Mutating an antibody Fv against a lactococcin 972 family bacteriocin

The target was a Streptomyces bacteriocin of the lactococcin 972 family: MVAINIDGSSPVRPLTVKDVGGGTWSYGTTLSGTTKTCYSNYIHQSKEHSATAKMADYSKKVTEVAGVWANAKVGASPGSTCYTYWATY

The starting Fv, numbered sequentially along each chain, was: VH: QVQLQQSDAELVKPGASVKISCKASGYIFTFYSIHWAKQKPEQGLEWIGYIFLLNGSTKYNEKFKGKATLTADKSSSTAYMQLNSLTSEDSAVYFCKRNPYMHWGQGTTLTVSS VL: DIQMTQSPASLSVSVGETVTITCRASENIRTRVAWYQQKQGKSPQLLVYAADKLADGVPSRFSGSGSGTQYSLKINSLQSEDFGSYYCQHIYELPFTFGGGTRLEIK

Predicted complex (target, then binder):
Amino acid sequence: MVAINIDGSSPVRPLTVKDVGGGTWSYGTTLSGTTKTCYSNYIHQSKEHSATAKMADYSKKVTEVAGVWANAKVGASPGSTCYTYWATY
Amino acid sequence: QVQLQQSDAELVKPGASVKISCKASGYIFTFYSIHWAKQKPEQGLEWIGYIFLLNGSTKYNEKFKGKATLTADKSSSTAYMQLNSLTSEDSAVYFCKRNPYMHWGQGTTLTVSS
Amino acid sequence: DIQMTQSPASLSVSVGETVTITCRASENIRTRVAWYQQKQGKSPQLLVYAADKLADGVPSRFSGSGSGTQYSLKINSLQSEDFGSYYCQHIYELPFTFGGGTRLEIK
């Protein structure tokens, strides 16, 4: 889970990213009330690429050109498992 | 509105170094790469390299390794290109741009003259 | 490095004519091509990306096409504001090389 708080009364958390496949991947879950959000964001500077988020019965894949973030997210109940993927082409 | 504002034209002597700036506004600076290109009147456009601001990674056209160094200051949303050991062959207009193909800066003219 | 061979180098035409500019890549670049317009003293501006997708705000008289190693930019019914220089660039693998340019002049 990645959280950024710009309020001076709370600690600022950095964006969590991993370098994979020659690109940059940020993925995880957030929880708001009774909804869990599963997200996958991927960017590759020189290849077409995609990010996928799957949880419960929901699946979202986003494909983008080089240099543009592919951002995918789905929501479901908090007990569901979040699966995230990236790909280059 | 995405804007890339480059530093003013430079007139410098051979052997010197110069640092061209590219100040970004209208988007989240750290989410995108800044690319640089060189344009000479009779030689057209050449891609120099990029810096990805989220993690600071750089890639260079082999032709410009050792000539150009790409850096950035996240706090001022400014990317920089330093050119070293200048010769008359480095006289050109230099452009920054936000990603591989759009949101170009206005260009910075470099003249290297003895 | 992938080379982009752009032709013609220059072209003299009248308003209202149809113009085609071509770029040949030295290897298959799978439609990862951009086309730019550059007016005298200005920075390049994107016209077409991904070989055939028109950038926002670009007039529909511009179109791109091609696959494999052969790509074209077409300007139907040329307008007076279309004169200037045109460049292709591949965005397939580093380094992202440009074509040599085409200067489009009024006849």

All structures and effects on binding were computed by a predictive model, not measured.

In round 1, VH S57→H + N99→I was predicted to favor association over the starting design and became the parent. In CDR-H2, S57 had made no steady contact, whereas H57 grazed target D19. In CDR-H3, N99 had brushed target G67, and the more hydrophobic I99 brushed V68 as well. The pose also shifted, so these light contacts did not fully explain the gain.

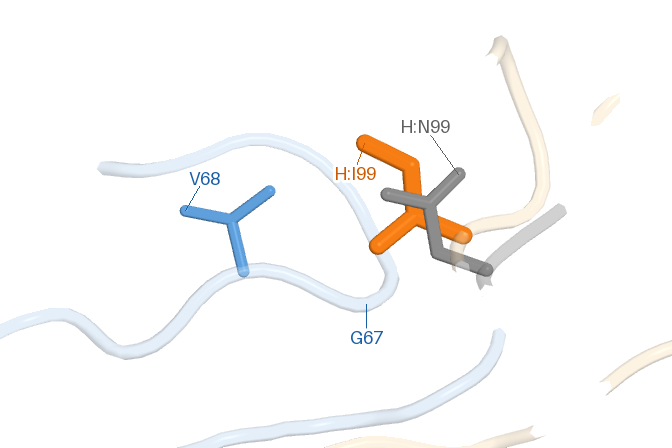
VH N99→I beside target G67 and V68, with the old side chain gray, the new one orange and target residues blue. Only one of the repeated predictions is pictured each time, with dashes for its possible hydrogen bonds; only those that persist from model to model count as bonds in the text.

In round 2, the model indicated that VH Y50→Q greatly diminished binding. The CDR-H2 tyrosine had packed against target Q45, and with glutamine the binder could not be placed confidently. A flexible amide probably could not replace the broad face of the ring.

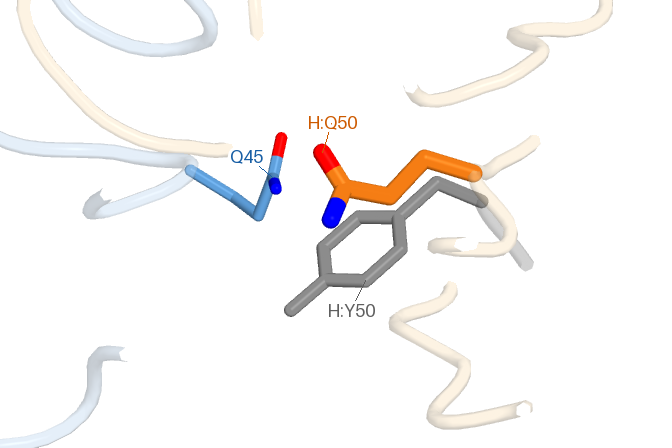
VH Y50→Q beside target Q45.

In round 3, VH Y50→G + L54→I + VL I91→Q + L94→D gave a far worse predicted interface, with no reliable pose. VH Y50 had rested on target Q45, and L54 on target V17 and W69. VL L94 had packed on target S46, while I91 had skimmed S46 and A66. Losing the tyrosine ring may have sufficed, given round 2.

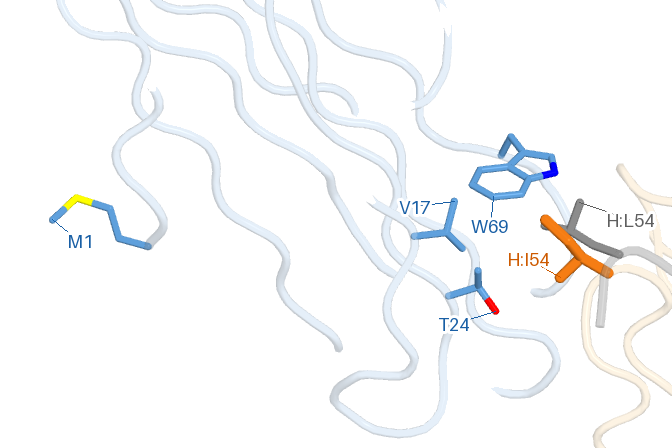
VH L54→I with target V17, T24 and W69.

In round 4, VH L53→P + N55→R + VL E93→D + F96→W boosted predicted binding and was carried forward. VH N55 had only grazed target D19 and T24, but the longer, positive R55 formed a salt bridge with D19 and packed on V17 and T24. In CDR-L3, W96 extended the phenylalanine's packing on target S46 to Q45. VH position 53 made no steady contact before or after, and VL D93 lost a faint one with target S46. The pose shifted, with VH H57 now packing on and hydrogen bonding to target D19, and VH I99 settling on target G67. The arginine was a plausible contributor, although this round did not isolate it.

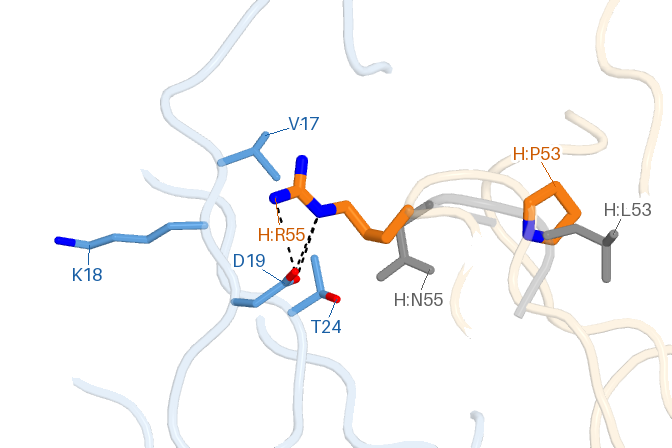
VH N55→R + L53→P with target V17, K18, D19 and T24.

In round 5, predicted affinity declined steeply with VH Y32→N + R55→Y, and the pose became uncertain. The pair removed a CDR-H1 ring that had lain against target W69 and the charge that had paired with target D19.

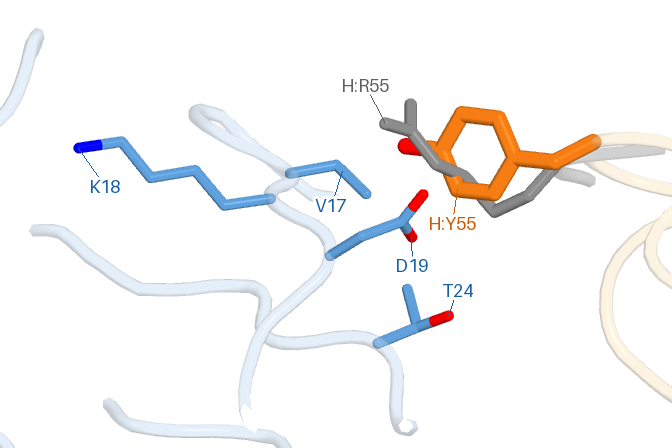
VH R55→Y with target V17, K18, D19 and T24.

In round 6, following VH R55→H alone, the modelled complex was far less stable and had no dependable pose. Histidine is shorter than arginine and mostly neutral, so it probably could neither keep the salt bridge to target D19 nor cover V17 and T24.

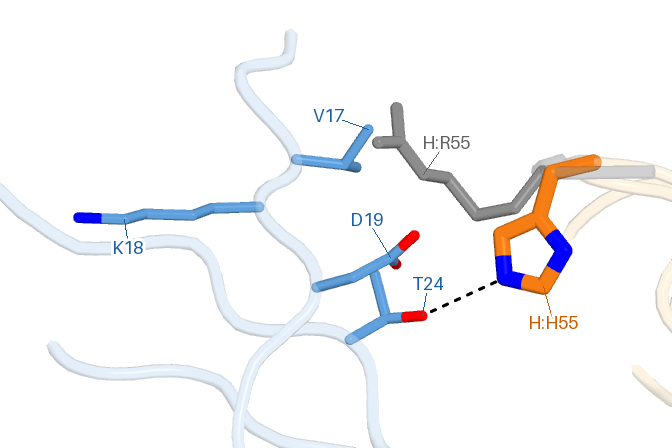
VH R55→H with target V17, K18, D19 and T24.

In round 7, VH Y32→I + S33→T + Y50→F + L54→Q was strongly disfavored in the prediction and left the binding mode unresolved. In the parent, VH Y32 and L54 had packed on target W69, while VH S33 had hydrogen bonded to target Q45 and VH Y50 had packed against it. Both patches were altered at once, so no single cause could be assigned.

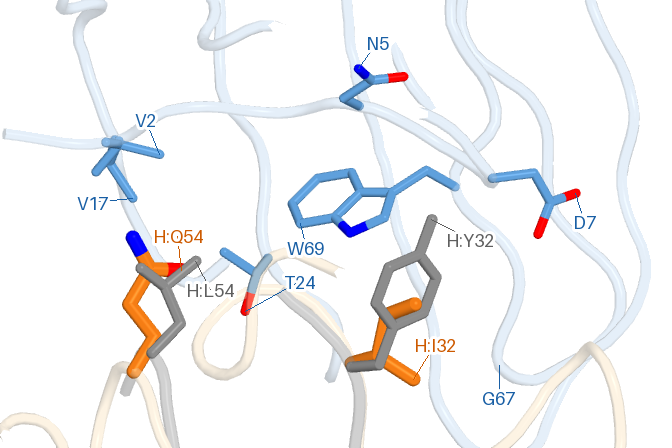
VH Y32→I + L54→Q, laid onto the parent's pose, with target V17, T24, G67 and W69.

In round 8, VH Y32→L + S33→T + F52→L + VL I91→E likely weakened binding greatly, and no credible pose emerged. VH F52 had spanned target T24, I43 and Q45, a surface that leucine may cover poorly. The VH Y32 contact with target W69 and the S33 hydrogen bond to target Q45 were also at stake, and VL E91 put a charge where isoleucine had skimmed target S46 and A66.

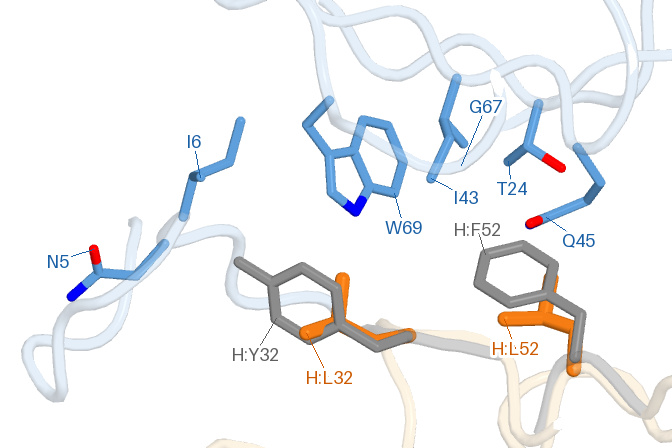
VH F52→L + Y32→L, laid onto the parent's pose, with target T24, I43, Q45 and W69.

In round 9, the computed interface for VH R55→H + VL Y92→S was far worse than the parent's, without a trustworthy pose. VL Y92 had made only marginal contact with target S46. Replacing the arginine that paired with target D19 had been enough for such a loss in round 6, so little could be learned about the serine.

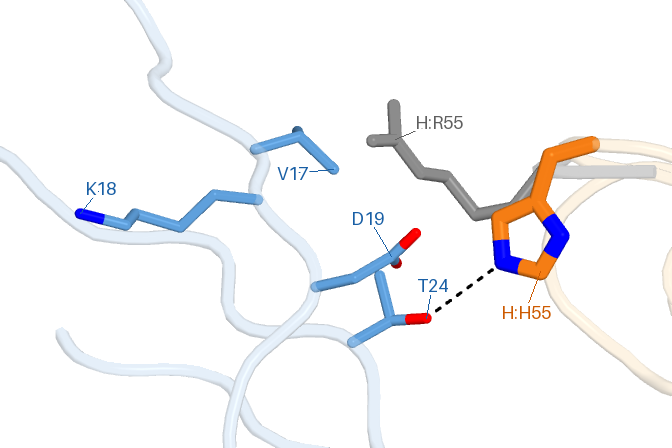
VH R55→H near target V17, K18, D19 and T24.

In round 10, VH M102→G raised predicted binding and entered the parent. Neither residue at this CDR-H3 position touched the target steadily, so contacts did not explain the result. Glycine may have let the loop adopt a more suitable conformation.

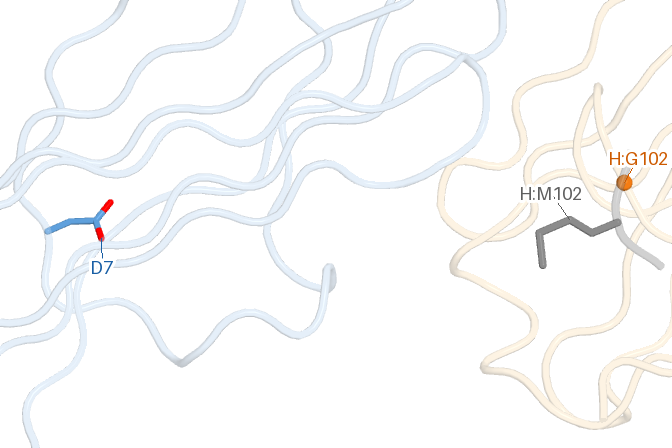
VH M102→G with target D7.

In round 11, predicted affinity fell below the parent's with VH Y32→R + Y101→D. VH R32 traded packing on target W69 for a hydrogen bond to the G67 backbone, and VH D101 lost the tyrosine's light touch on target A66. Neighboring VH P100 lost its packing on target G67 and gained V65. The new hydrogen bond apparently did not offset these changes.

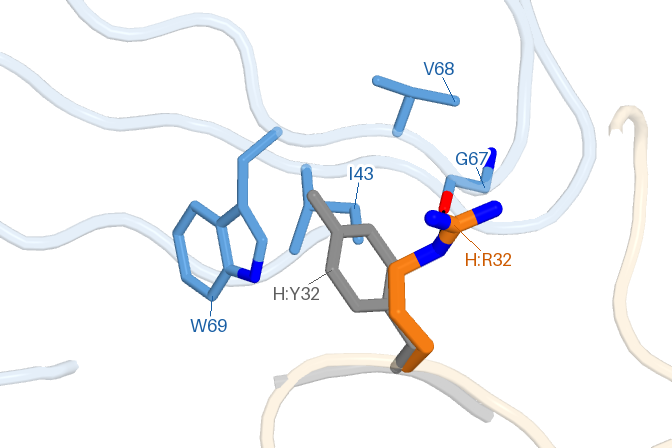
VH Y32→R with target I43, G67, V68 and W69.

In round 12, VH Y32→R + P100→N left the complex less stable in the model. VH R32 merely brushed target G67 and W69. The proline had packed on target A66 and G67, whereas asparagine only grazed A66. A rigid, nonpolar ring probably suited these small loop residues better.

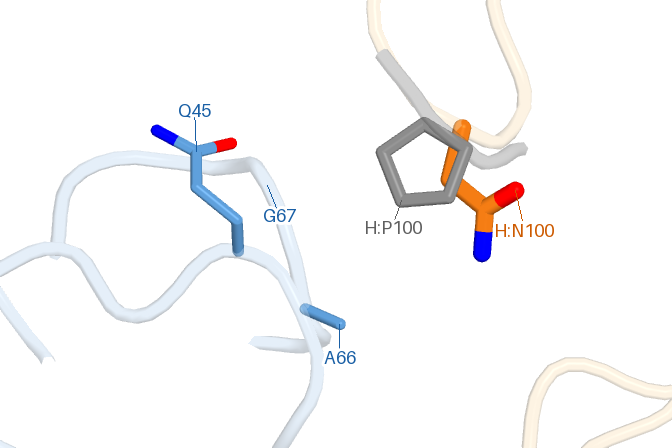
VH P100→N with target Q45, A66 and G67.

In round 13, association was predicted to be more favorable with VH Y32→S + VL A50→R, and both were kept. VH S32 gave up the packing on target W69 and made no steady contact. In CDR-L2, A50 had scarcely reached target V65, but R50 packed against target E48 and formed a salt bridge with it. VL L94 also regained packing on target S46. The new charge pair was the likelier source of the gain, and VH Y32 was dispensable in this combination.

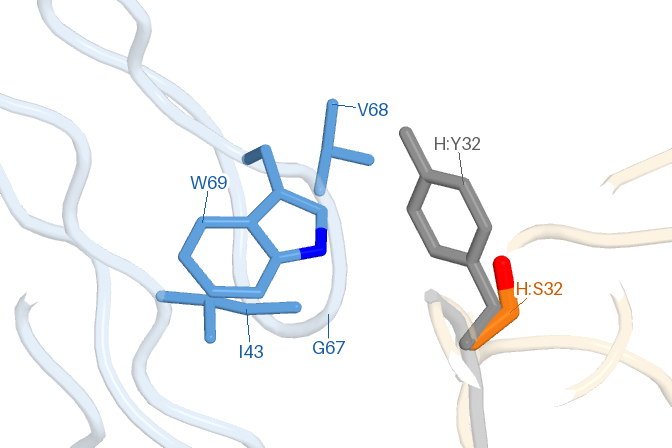
VH Y32→S with target I43, G67, V68 and W69.

In round 14, the model suggested that VH H57→Y + I99→H sharply reduced binding. VH Y57 hydrogen bonded to target T24 but lost the histidine's hydrogen bond and packing with D19. VH H99 kept the packing on target G67 and added V68. Leaving D19, or placing a polar ring against the target loop, may have outweighed the added contacts.

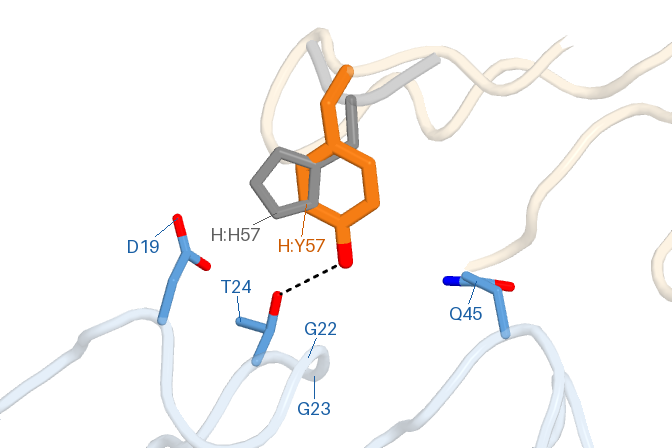
VH H57→Y with target D19, T24 and Q45.

In round 15, VH Y101→H + VL W96→K produced a much poorer predicted interface. VH Y101 had packed on target V65 and VL W96 on target S46, while their replacements only grazed V65 and Q45, respectively. VH P100 lost its packing on target A66 and G67, and VL R32 its hydrogen bond to the target Y89 backbone, although VH F52 gained target W69. The two large rings thus seemed to support neighboring contacts as well as their own.

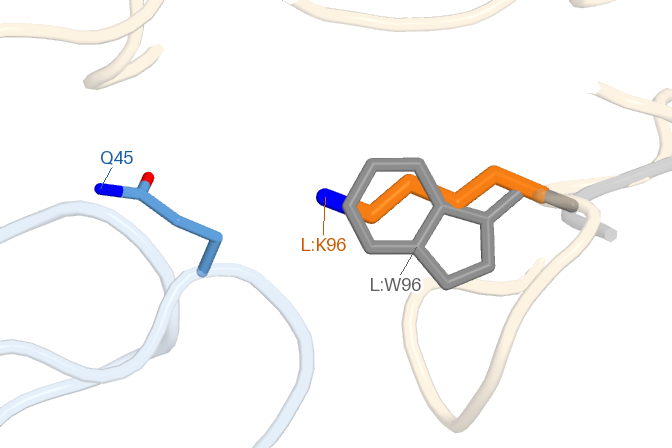
VL W96→K beside target Q45, with the parent laid onto the new pose.

In round 16, VH R55→L + I99→L lowered predicted binding. VH L99 packed on target G67 as isoleucine had, and VH F52 picked up target W69. VH L55, however, lost the salt bridge and only brushed target V17, D19 and T24, which probably accounted for the decline.

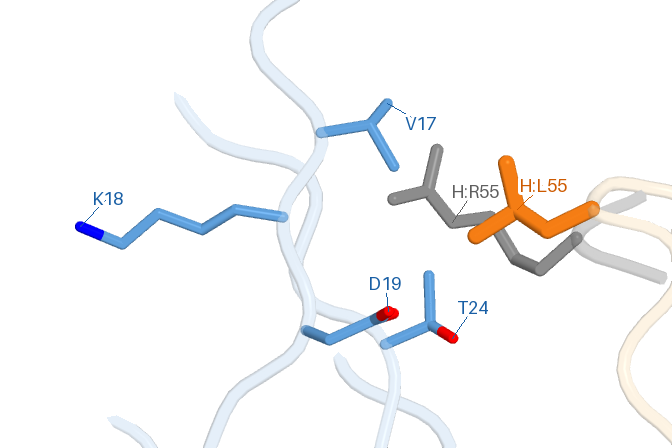
VH R55→L with target V17, K18, D19 and T24.

In round 17, computed affinity dropped heavily with VH Y50→F + F52→L + R55→G + VL R50→Y, and the binder could not be positioned reliably. The mutations removed the arginines that paired with target D19 and E48 and changed both side chains that packed on target Q45, one of which also covered I43. Their individual costs could not be separated.

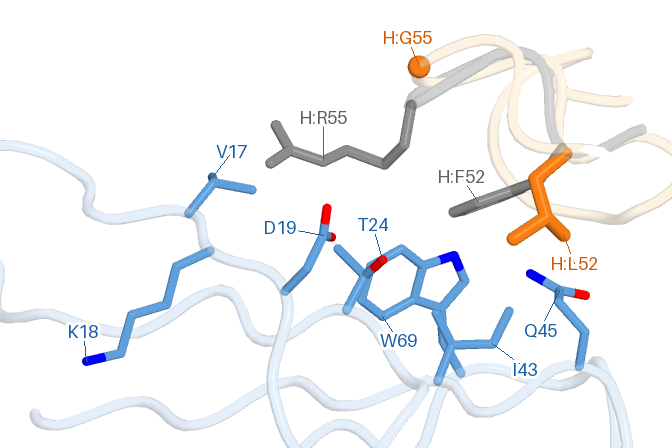
VH F52→L + R55→G, laid onto the parent's pose, with target V17, D19, T24, I43 and Q45.

In round 18, following VH F52→Y + R55→K, the complex was predicted to be far less stable, with no convincing pose. Lysine kept the charge but lacked the flat guanidinium group with which arginine can engage target D19. Tyrosine added a hydroxyl to the ring that had packed on target I43 and Q45. Either conservative change could have been responsible.

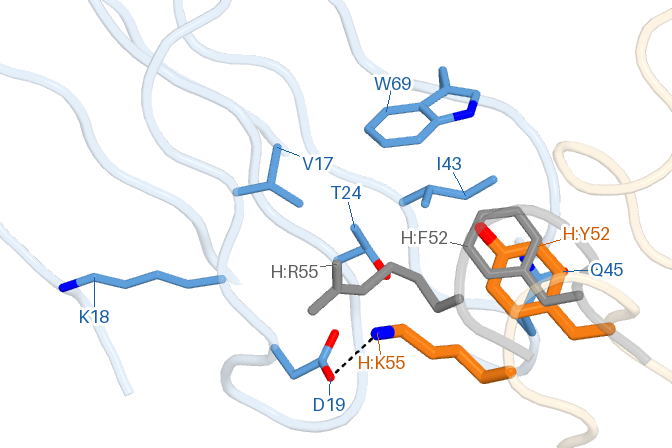
VH F52→Y + R55→K with target V17, D19, T24, I43 and Q45.

The best design, from round 13, had a confidently modelled interface and was predicted to bind far better than the start. It carried VH Y32→S + L53→P + N55→R + S57→H + N99→I + M102→G and VL A50→R + E93→D + F96→W.

Its sequence was: VH: QVQLQQSDAELVKPGASVKISCKASGYIFTFSSIHWAKQKPEQGLEWIGYIFPLRGHTKYNEKFKGKATLTADKSSSTAYMQLNSLTSEDSAVYFCKRIPYGHWGQGTTLTVSS VL: DIQMTQSPASLSVSVGETVTITCRASENIRTRVAWYQQKQGKSPQLLVYRADKLADGVPSRFSGSGSGTQYSLKINSLQSEDFGSYYCQHIYDLPWTFGGGTRLEIK

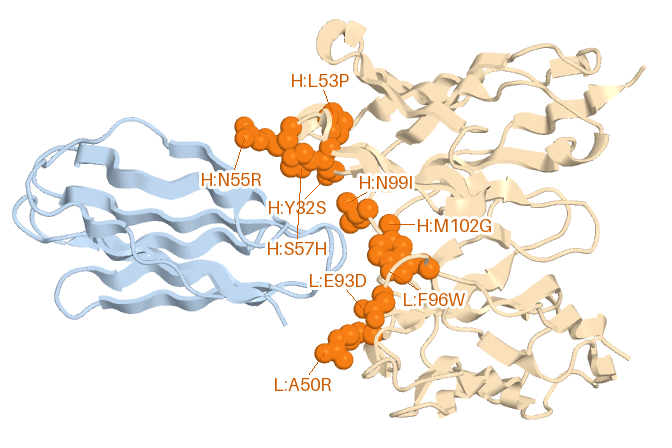
The final complex, with the target pale blue, the binder pale orange and side chains that differ from the start as orange spheres.

The predictions favored a binder that paired two of the target's acidic residues with arginines: D19 with VH R55, supported by VH H57, and E48 with VL R32 and R50. They also favored aromatic rings at VH 50 and 52 against target Q45 and I43, with VH S33 hydrogen bonding to Q45. Largely nonpolar side chains covered the rest: VH I99, P100 and Y101 on target V65 to G67, VL L94 and W96 on target S46, and VH L54 on target W69, which also shared a backbone hydrogen bond with VH F31. Glycine was preferred to methionine at VH 102 despite making no steady contact.

The clearest changes to avoid, each predicted to be costly on its own, were glutamine at VH 50 and histidine at VH 55. Every other replacement of VH R55, including lysine, also occurred in a disfavored design, as did replacements of VH F52, P100 and Y101 and VL W96, although those were tested only in combination.